Side-chain changes in a nanobody against arsenate reductase

How does a protein grip a surface that mixes greasy side chains with exposed polar backbone? Covering the first is favorable, but covering the second strips away water whose hydrogen bonds then need replacing. That is the problem at this site on arsenate reductase, where strands, loops and helices lie side by side, and we follow it through a ranked series of nanobody mutants. The structures and binding effects all come from computation, so experiments might tell a different story.

Here is the target: MSDITIYHNPKCGTSRNTLEMIRNSGTEPQVIEYLKTPPTREQLVALIAASGLPVRELIRSKEALFTELGLADPTKTDDELIDAMIAHPILMNRPIVVTPLGIRLCRPAEVVREILPQPR

And here is the starting nanobody: DVQLVESGGGLVQPGGSLRLSCAASGFTFSDYSMGWFRQAPGKEREFIGSIDRSGGSTFYAVSEKGRFTISRDNSKNTLYLQMNSLRPEDTAVYYCAAWRTLYRLLTLYWGQGTLVTVSS

Backbone model:
């Protein structure tokens, strides 16, 4: 029974590297492919708040859809950005990792070490 | 009904100490990781630190290292934050949180907050 969960995209190098670091620490995490099983709005809000980062760090500006929806507009509210991510999970930044010690957006992948149990 | 209720906030002078409590009900407290967060006016919610289910492992944000101590008493369903050497920049609403992942489902609860004001 793993106490570690990763919101994962297997097509993302950072997400794959983070998963490898968790496995190398000796734990098989619970893997959620968030594109298939997206969080609810309430869960996403909580994940962003617990990450300690602004909402704009949790949205992928590289996606063509980001531009198409006009999300670069600085007058867009946090709620509007969150609504866009819920409607279009491809916009969610990744990977987000949950451990007994915290919740982090692991970009770069090495951030995960802050919340992994100490070795041994 | 799940509840997390923070208490112990108030007005304190710089250099002083406060002990916050978070009383939990409506869930099996010993199955959850716990943490403290804070939010100053106009800022994002900031992670302070966390403690695992048993109280055996803790993690603290770098900025809070050495001044704050997180503990829990599973027999009383209570999480604590001991804050020492308080500074005006510690003024914020302090929140406790409880989380676990079970069968790939994140459960995350928040308290209502307790205000800490540090001023002379």
């Amino acid at each position: 029974m793993s106490d570690i969960t990763i919101y994962h995209n297997p097509k993302c190098g950072t997400s794959r590297n983070t998963l490898e670091m968790i496995r190398n620490s000796g734990t098989e995490p619970q893997v959620i492919e968030y594109l298939k099983t997206p969080p609810t709005r309430e869960q996403l809000v909580a994940l962003i708040a617990a990450s300690g980062l602004p909402v704009r760090e949790l949205i992928r500006s590289k996606e063509a859809l980001f531009t198409e929806l006009g999300l670069a507009d600085p007058t867009k509210t946090d709620d509007e950005l969150i609504d866009a991510m819920i409607a279009h999970p491809i916009l969610m930044n990744r990977p987000i990792v949950v451990t007994p010690l915290g919740i982090r957006l692991c970009r770069p992948a090495e951030v995960v070490r802050e919340i992994l149990p100490q070795p041994r | 009904d799940v509840q997390l209720v923070e208490s112990g906030g108030g007005l304190v002078q710089p250099g002083g100490s406060l002990r916050l409590s978070c009383a939990a009900s409506g869930f099996t407290f010993s199955d959850y990781s716990m943490g403290w967060f804070r939010q100053a006016p106009g800022k994002e919610r900031e992670f302070i630190g966390s403690i695992d289910r048993s109280g055996g492992s803790t993690f603290y944000a770098v900025s809070e290292k050495g001044r704050f101590t997180i503990s829990r008493d599973n027999s009383k369903n209570t999480l604590y934050l001991q804050m020492n050497s308080l500074r005006p920049e510690d003024t914020a609403v302090y929140y406790c949180a409880a989380w676990r992942t079970l069968y790939r489902l994140l459960t995350l609860y928040w308290g209502q907050g307790t205000l800490v004001t540090v001023s002379s």

Residues are numbered sequentially along each chain, without an antibody numbering scheme. Every change is in the nanobody, and each mutant is compared with the best design so far, which we call the template.

We begin in CDR3 with Arg104Gly, and the predicted effect is strongly positive. The arginine lies against target Ile32 and hydrogen bonds through its backbone to target Gln30. Glycine only grazes these strand residues and nearby Thr5 and Tyr7. Meanwhile, binder Thr101 moves its packing from target Thr5 to Val98, and binder Leu106 gains target Ala46. Removing the side chain may let the rest of the loop sit better. This mutant becomes the template.

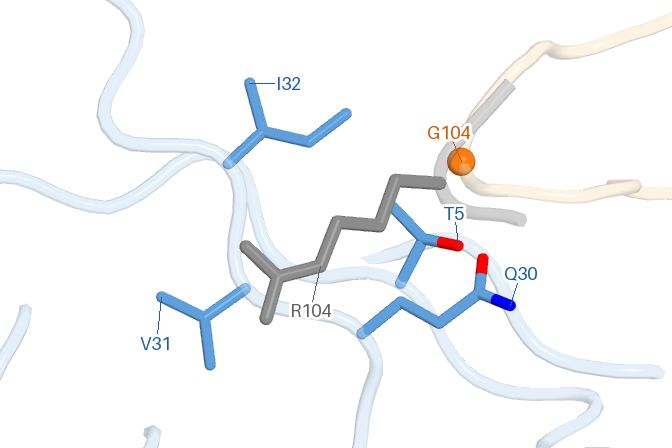
Arg104Gly beside target Thr5, Gln30 and Ile32, with the old side chain in gray, the new residue in orange and target residues in blue. Each close-up shows one of several predicted models, with close polar atoms joined by dashes; the text counts only contacts that most of the models share.

Next, Ser57Gln in CDR2 comes with Tyr103Gln in CDR3, and the pair is predicted to improve binding. Where serine hardly reaches target Leu101, Gln57 rests against Leu101, Pro117 and Gln118 and hydrogen bonds to the backbone of Gln118. Binder position 103 gives up packing on target Met1 and just brushes Gln30. The longer polar reach at 57 is an appealing explanation, although neither change is tested alone. Both are carried forward.

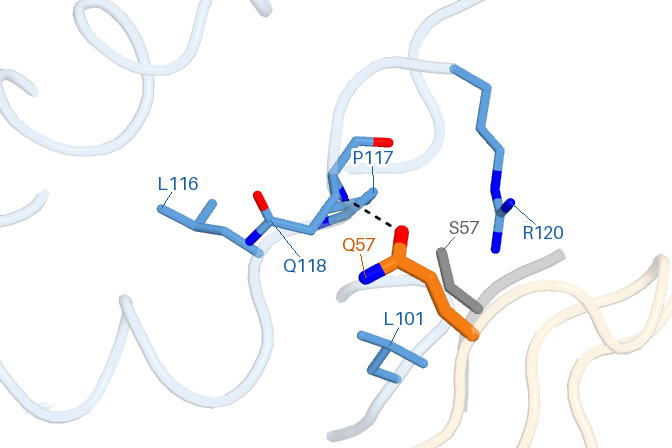
Ser57Gln with target Leu101, Leu116, Pro117 and Gln118.

With Gln103Asn, the predicted effect is essentially neutral. Both amides make only glancing contact with target Gln30, so shortening the side chain seems to leave little to gain or lose. The template keeps its glutamine.

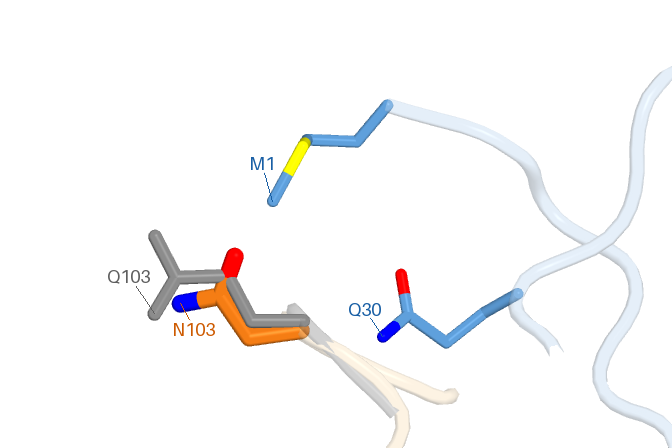
Gln103Asn near target Met1 and Gln30.

Gly104Leu is expected to be a much weaker binder. Leucine packs against target Gln30 and Ile32 and restores the backbone hydrogen bond to Gln30. But binder Thr101 returns from target Val98 to Thr5, and binder Leu106 and Phe59 lose target Ala46 and Ile115, respectively. This resembles the arrangement with arginine, suggesting that the difficulty at 104 is bulk more than charge. Glycine stays.

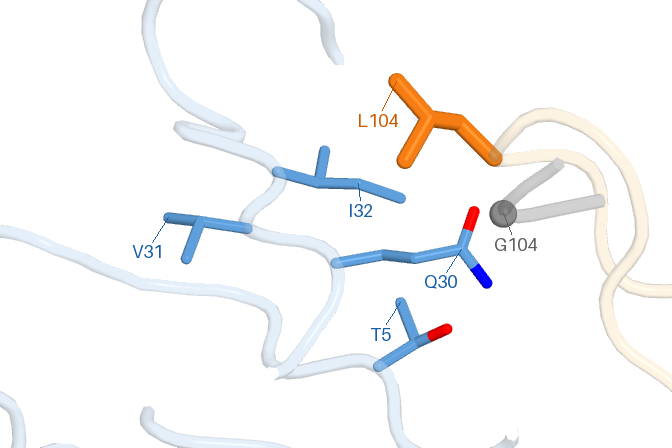
Gly104Leu with target Thr5, Gln30, Val31 and Ile32.

Now take Trp99Phe, also in CDR3. The modelled interface deteriorates sharply. Tryptophan lies across target Leu101, Gly102 and Ile103 and hydrogen bonds to the backbone of target Thr99. Phenylalanine covers the same stretch and adds Pro100, but its smaller ring has no donor, and that bond disappears. Packing also thins at binder Gln57, Phe59 and Leu106, so the indole may help seat the wider interface. We retain tryptophan.

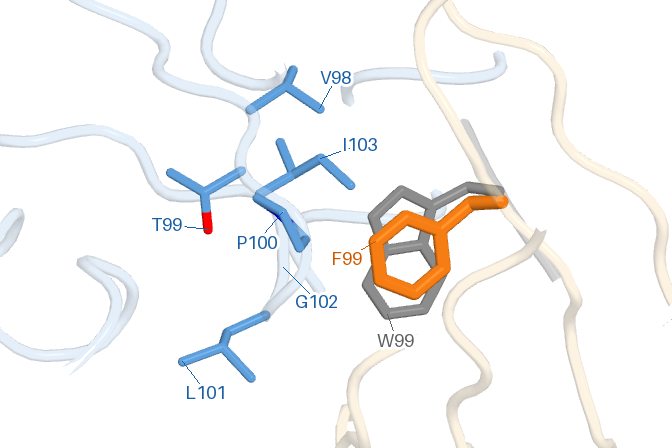
Trp99Phe against the target stretch from Val98 to Ile103.

The CDR2 change Ile51Val leaves predicted binding about the same. Isoleucine only skims target Pro100 and Leu101, and valine skims Pro100. Binder Gln57 loses its packing against target Leu101, apparently at little cost. The template is unchanged.

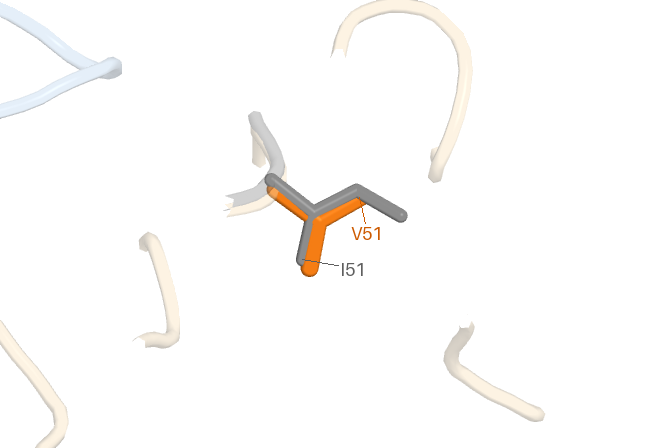
Ile51Val, with no target residue close enough to be drawn.

Next door, Ser50Thr is predicted to impair binding. Both residues sit against target Leu101 and hydrogen bond to its backbone, so the contacts do not explain the difference. Perhaps the extra methyl group is awkward in a confined space. Serine remains.

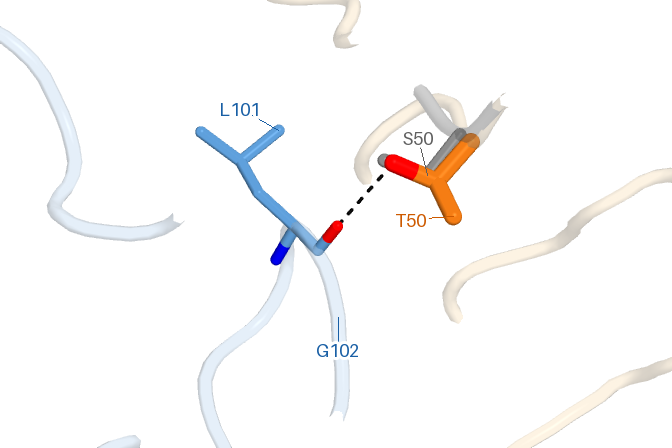
Ser50Thr beside target Leu101 and Gly102.

For Gln57Met with Phe59Lys, both in CDR2, the predicted effect is strongly negative. Methionine keeps contact with target Pro117 but loses Leu101 and Gln118, including the backbone hydrogen bond. Phenylalanine rests on the target's helical Glu114 and Ile115, whereas lysine lies against Leu101 and Glu114 and bonds to the Glu114 backbone. Losing the amide, the aromatic ring or both could be responsible. Neither change is kept.

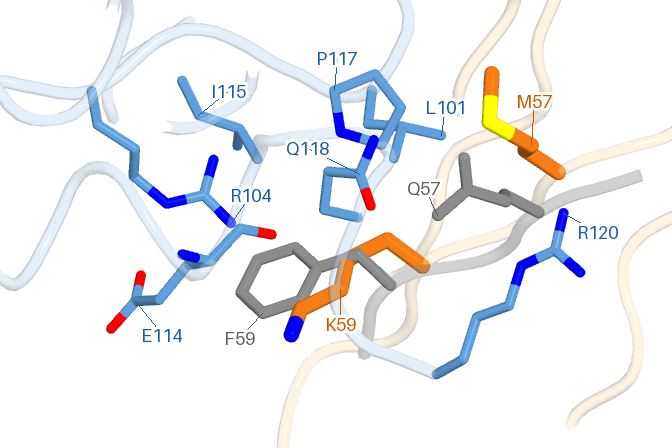
Gln57Met and Phe59Lys with target Leu101, Glu114, Ile115, Pro117 and Gln118.

Back in CDR3, Gln103Pro is predicted to impair binding severely. Proline replaces a faint touch on target Gln30 with packing against Met1. Binder Thr101 gains packing and a hydrogen bond at target Thr5, while binder Leu106 loses target Ala46 and Ile103. Since asparagine is tolerated here, a likely cause is that proline restricts the backbone and reshapes the loop. We stay with the template.

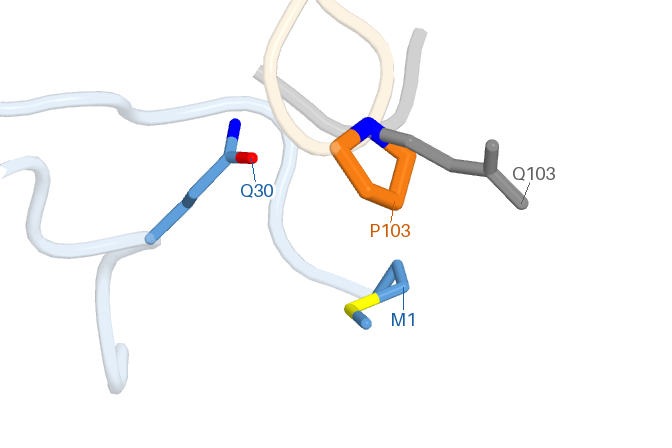
Gln103Pro near target Met1 and Gln30.

The Ser50Tyr mutant is expected to be a far weaker binder. Serine fits against target Leu101 and bonds to its backbone, but with tyrosine the nanobody cannot be placed reliably, so we have no new contacts to interpret. Taken with threonine, this suggests little room for anything larger than serine, which we keep.

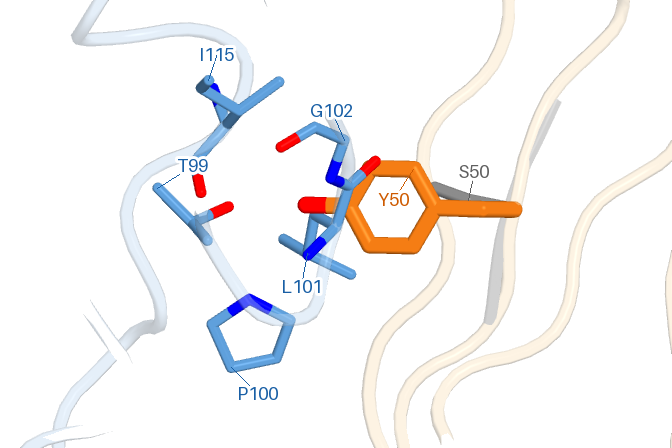
Ser50Tyr laid onto the template's pose, with target Thr99 to Gly102 and Ile115.

Combining Trp99His with Gln103Ser has a large negative predicted effect. The template's tryptophan binds along target Thr99 to Ile103, and its glutamine scarcely meets target Gln30. For the mutant, no trustworthy binding arrangement emerges. The earlier single changes make position 99 the likelier cause, but this pair cannot establish that. Both changes are set aside.

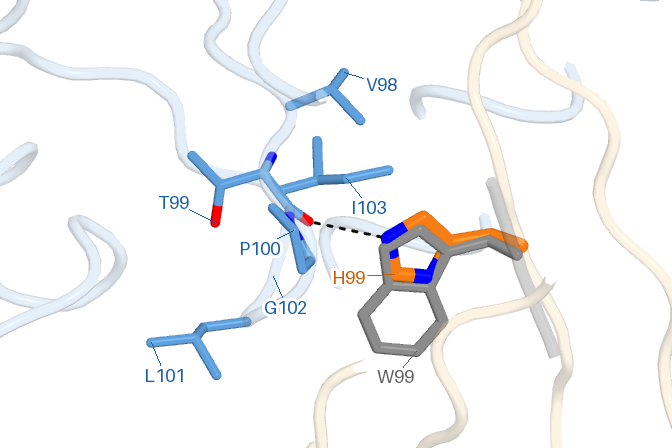
Trp99His with target Val98 through Ile103.

With Thr107Ile in CDR3, the modelled interface improves. Neither residue makes lasting contact with the target. Elsewhere, binder Trp99 gains packing against target Pro100, and binder Leu106 loses target Ile103. The more hydrophobic side chain may influence how the loop settles, though the contacts offer no clear explanation. Ile107 joins the template.

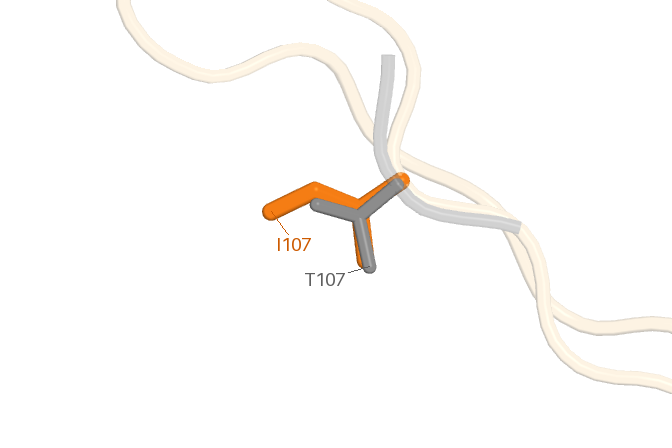
Thr107Ile, with no target residue near enough to be shown.

In the same loop, Leu105Pro is predicted to impair binding greatly. Leucine lightly touches target Tyr7, Ile32 and Gln43, while proline packs against the helical Gln43. Some contacts appear elsewhere, but binder Gln57 loses target Leu101 and a hydrogen bond that this template makes to the backbone of target Leu116. Binder Phe59 also leaves target Ile115. A more constrained CDR3 may shift the nanobody enough to disturb CDR2. Leucine stays.

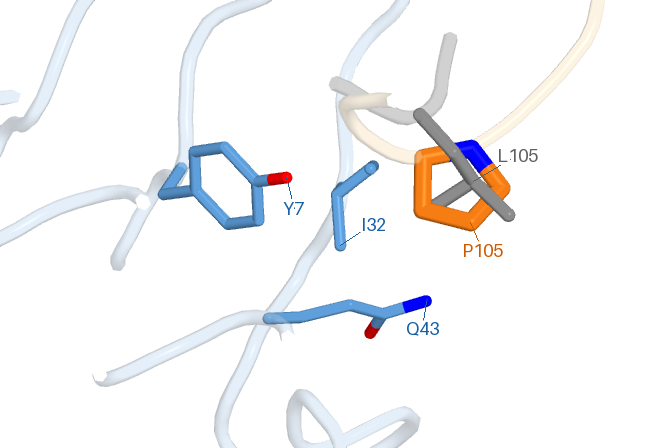
Leu105Pro with target Tyr7, Ile32 and Gln43.

When Ser54Tyr in CDR2 accompanies Gly104His, the modelled interface deteriorates markedly. Position 54 has no persistent target contact before or after. In this template, the Gly104 backbone hydrogen bonds to target Thr5, whereas histidine bonds to and packs against target Gln30. The salt bridge from binder Arg53 to target Asp3 is lost, although binder Glu44 also escapes the like charge of target Asp78. The result fits a preference for glycine at 104, but tyrosine may contribute. Neither is adopted.

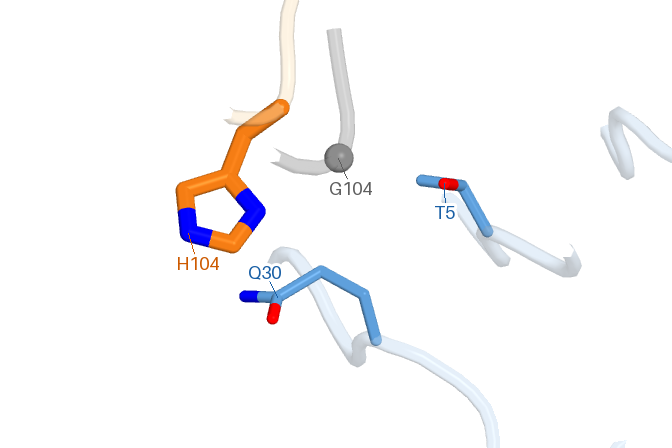
Gly104His beside target Thr5 and Gln30.

The mutant carrying Asp52Glu and Gln57Pro in CDR2 is expected to bind much more weakly. Glutamate packs against target Pro100 and Leu101, which aspartate hardly reaches. Proline, however, only brushes Leu101, giving up glutamine's packing and its hydrogen bonds to the backbone of target Leu116 and Gln118. That loss is a plausible cause, though we cannot separate the changes. The template stands.

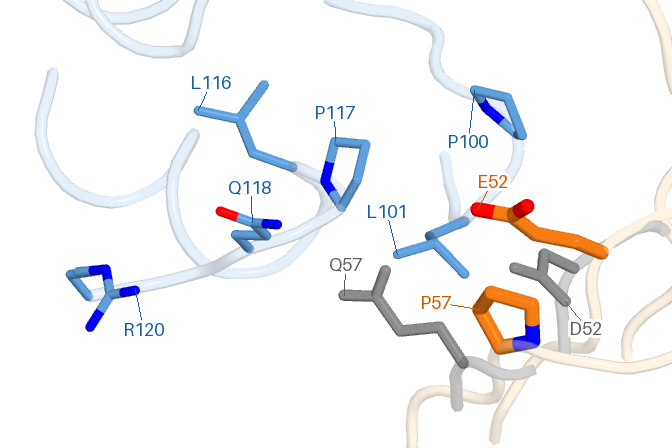
Asp52Glu and Gln57Pro with target Pro100, Leu101 and Leu116 to Gln118.

Ser33Ala in CDR1 is paired with Asp52Gln, and the predicted effect is heavily negative. In the template, serine rests against target Pro100 and hydrogen bonds to its backbone, while aspartate sits at the fringe of the same loop. Alanine lacks the hydroxyl, which may matter, but the mutant's placement is too uncertain to read contacts from, and either change could be responsible. We keep neither.

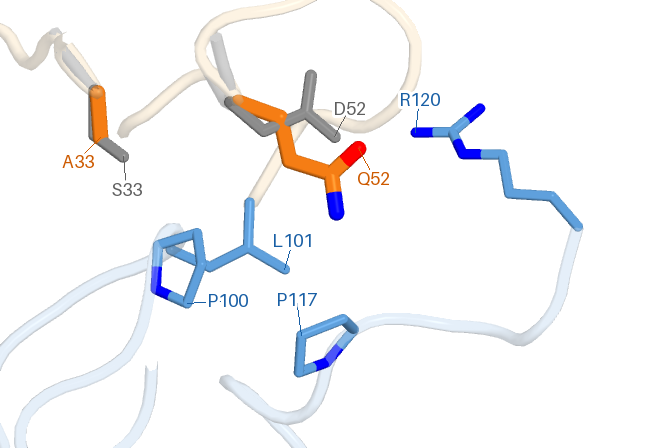
Ser33Ala and Asp52Gln laid onto the template's pose, with target Pro100, Leu101, Pro117 and Arg120.

Consider Trp99Tyr, which is predicted to impair binding substantially. Tyrosine keeps the hydrogen bond to the backbone of target Thr99 and adds bonds to the backbone of Pro100, Leu101 and Gly102. Its packing, though, shifts from target Pro100 and Leu101 to Val98 and Thr99, and binder Gln57 loses its bond to target Leu116. Together with phenylalanine, this suggests that the indole's size and shape matter beyond hydrogen bonding alone. Tryptophan remains.

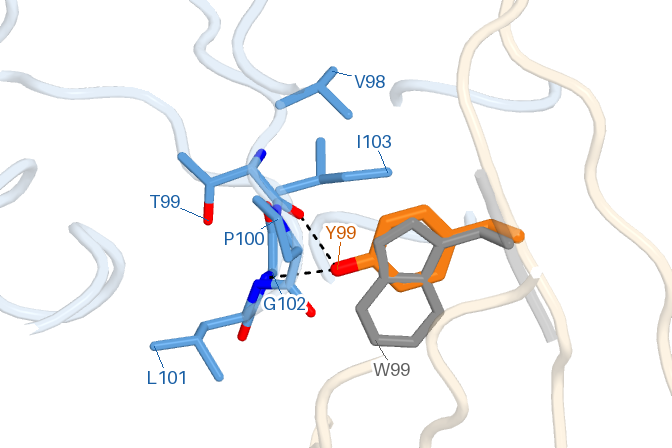
Trp99Tyr along target Val98 to Ile103.

The best design in the series therefore carries Ser57Gln, Tyr103Gln, Arg104Gly and Thr107Ile. It is expected to be a much stronger binder than the start, and its interface is modelled with confidence.

Here is its sequence: DVQLVESGGGLVQPGGSLRLSCAASGFTFSDYSMGWFRQAPGKEREFIGSIDRSGGQTFYAVSEKGRFTISRDNSKNTLYLQMNSLRPEDTAVYYCAAWRTLQGLLILYWGQGTLVTVSS

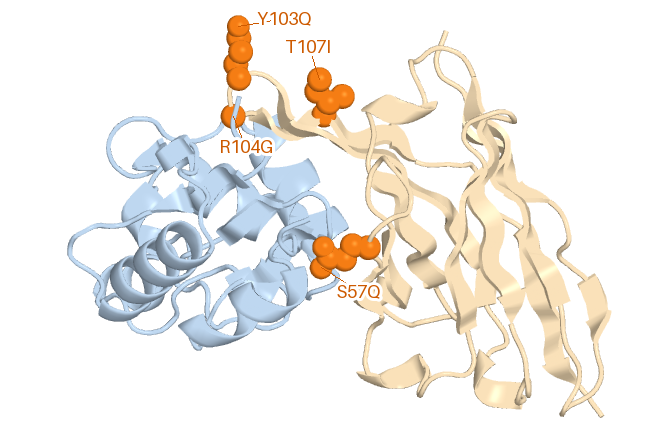
The whole final complex, with the target in pale blue, the binder in pale orange and side chains that differ from the start as orange spheres.

So what does this target want? The predictions favor a close fit around target Thr99 to Ile103, with a tryptophan at binder position 99 and small hydroxyl side chains bonding to the target backbone from 50 and, less certainly, 33. They favor a long amide at 57, reaching target Leu116 to Gln118, and an aromatic ring at 59 against target Glu114 and Ile115, although that evidence comes from paired changes. Hydrophobic binder residues Phe37, Leu106, Leu108 and Trp110 cover the target helix around Ala46 to Ala50, and binder Arg53 pairs with target Asp3, but these positions are not varied here.

Within CDR3, the predictions favor glycine at 104 and isoleucine over threonine at 107, and accept either amide at 103. They argue against bulk at 50 or 104, smaller rings at 99, and proline at 103 or 105. In these models, an added local contact is of little use when the rest of the interface gives way to accommodate it.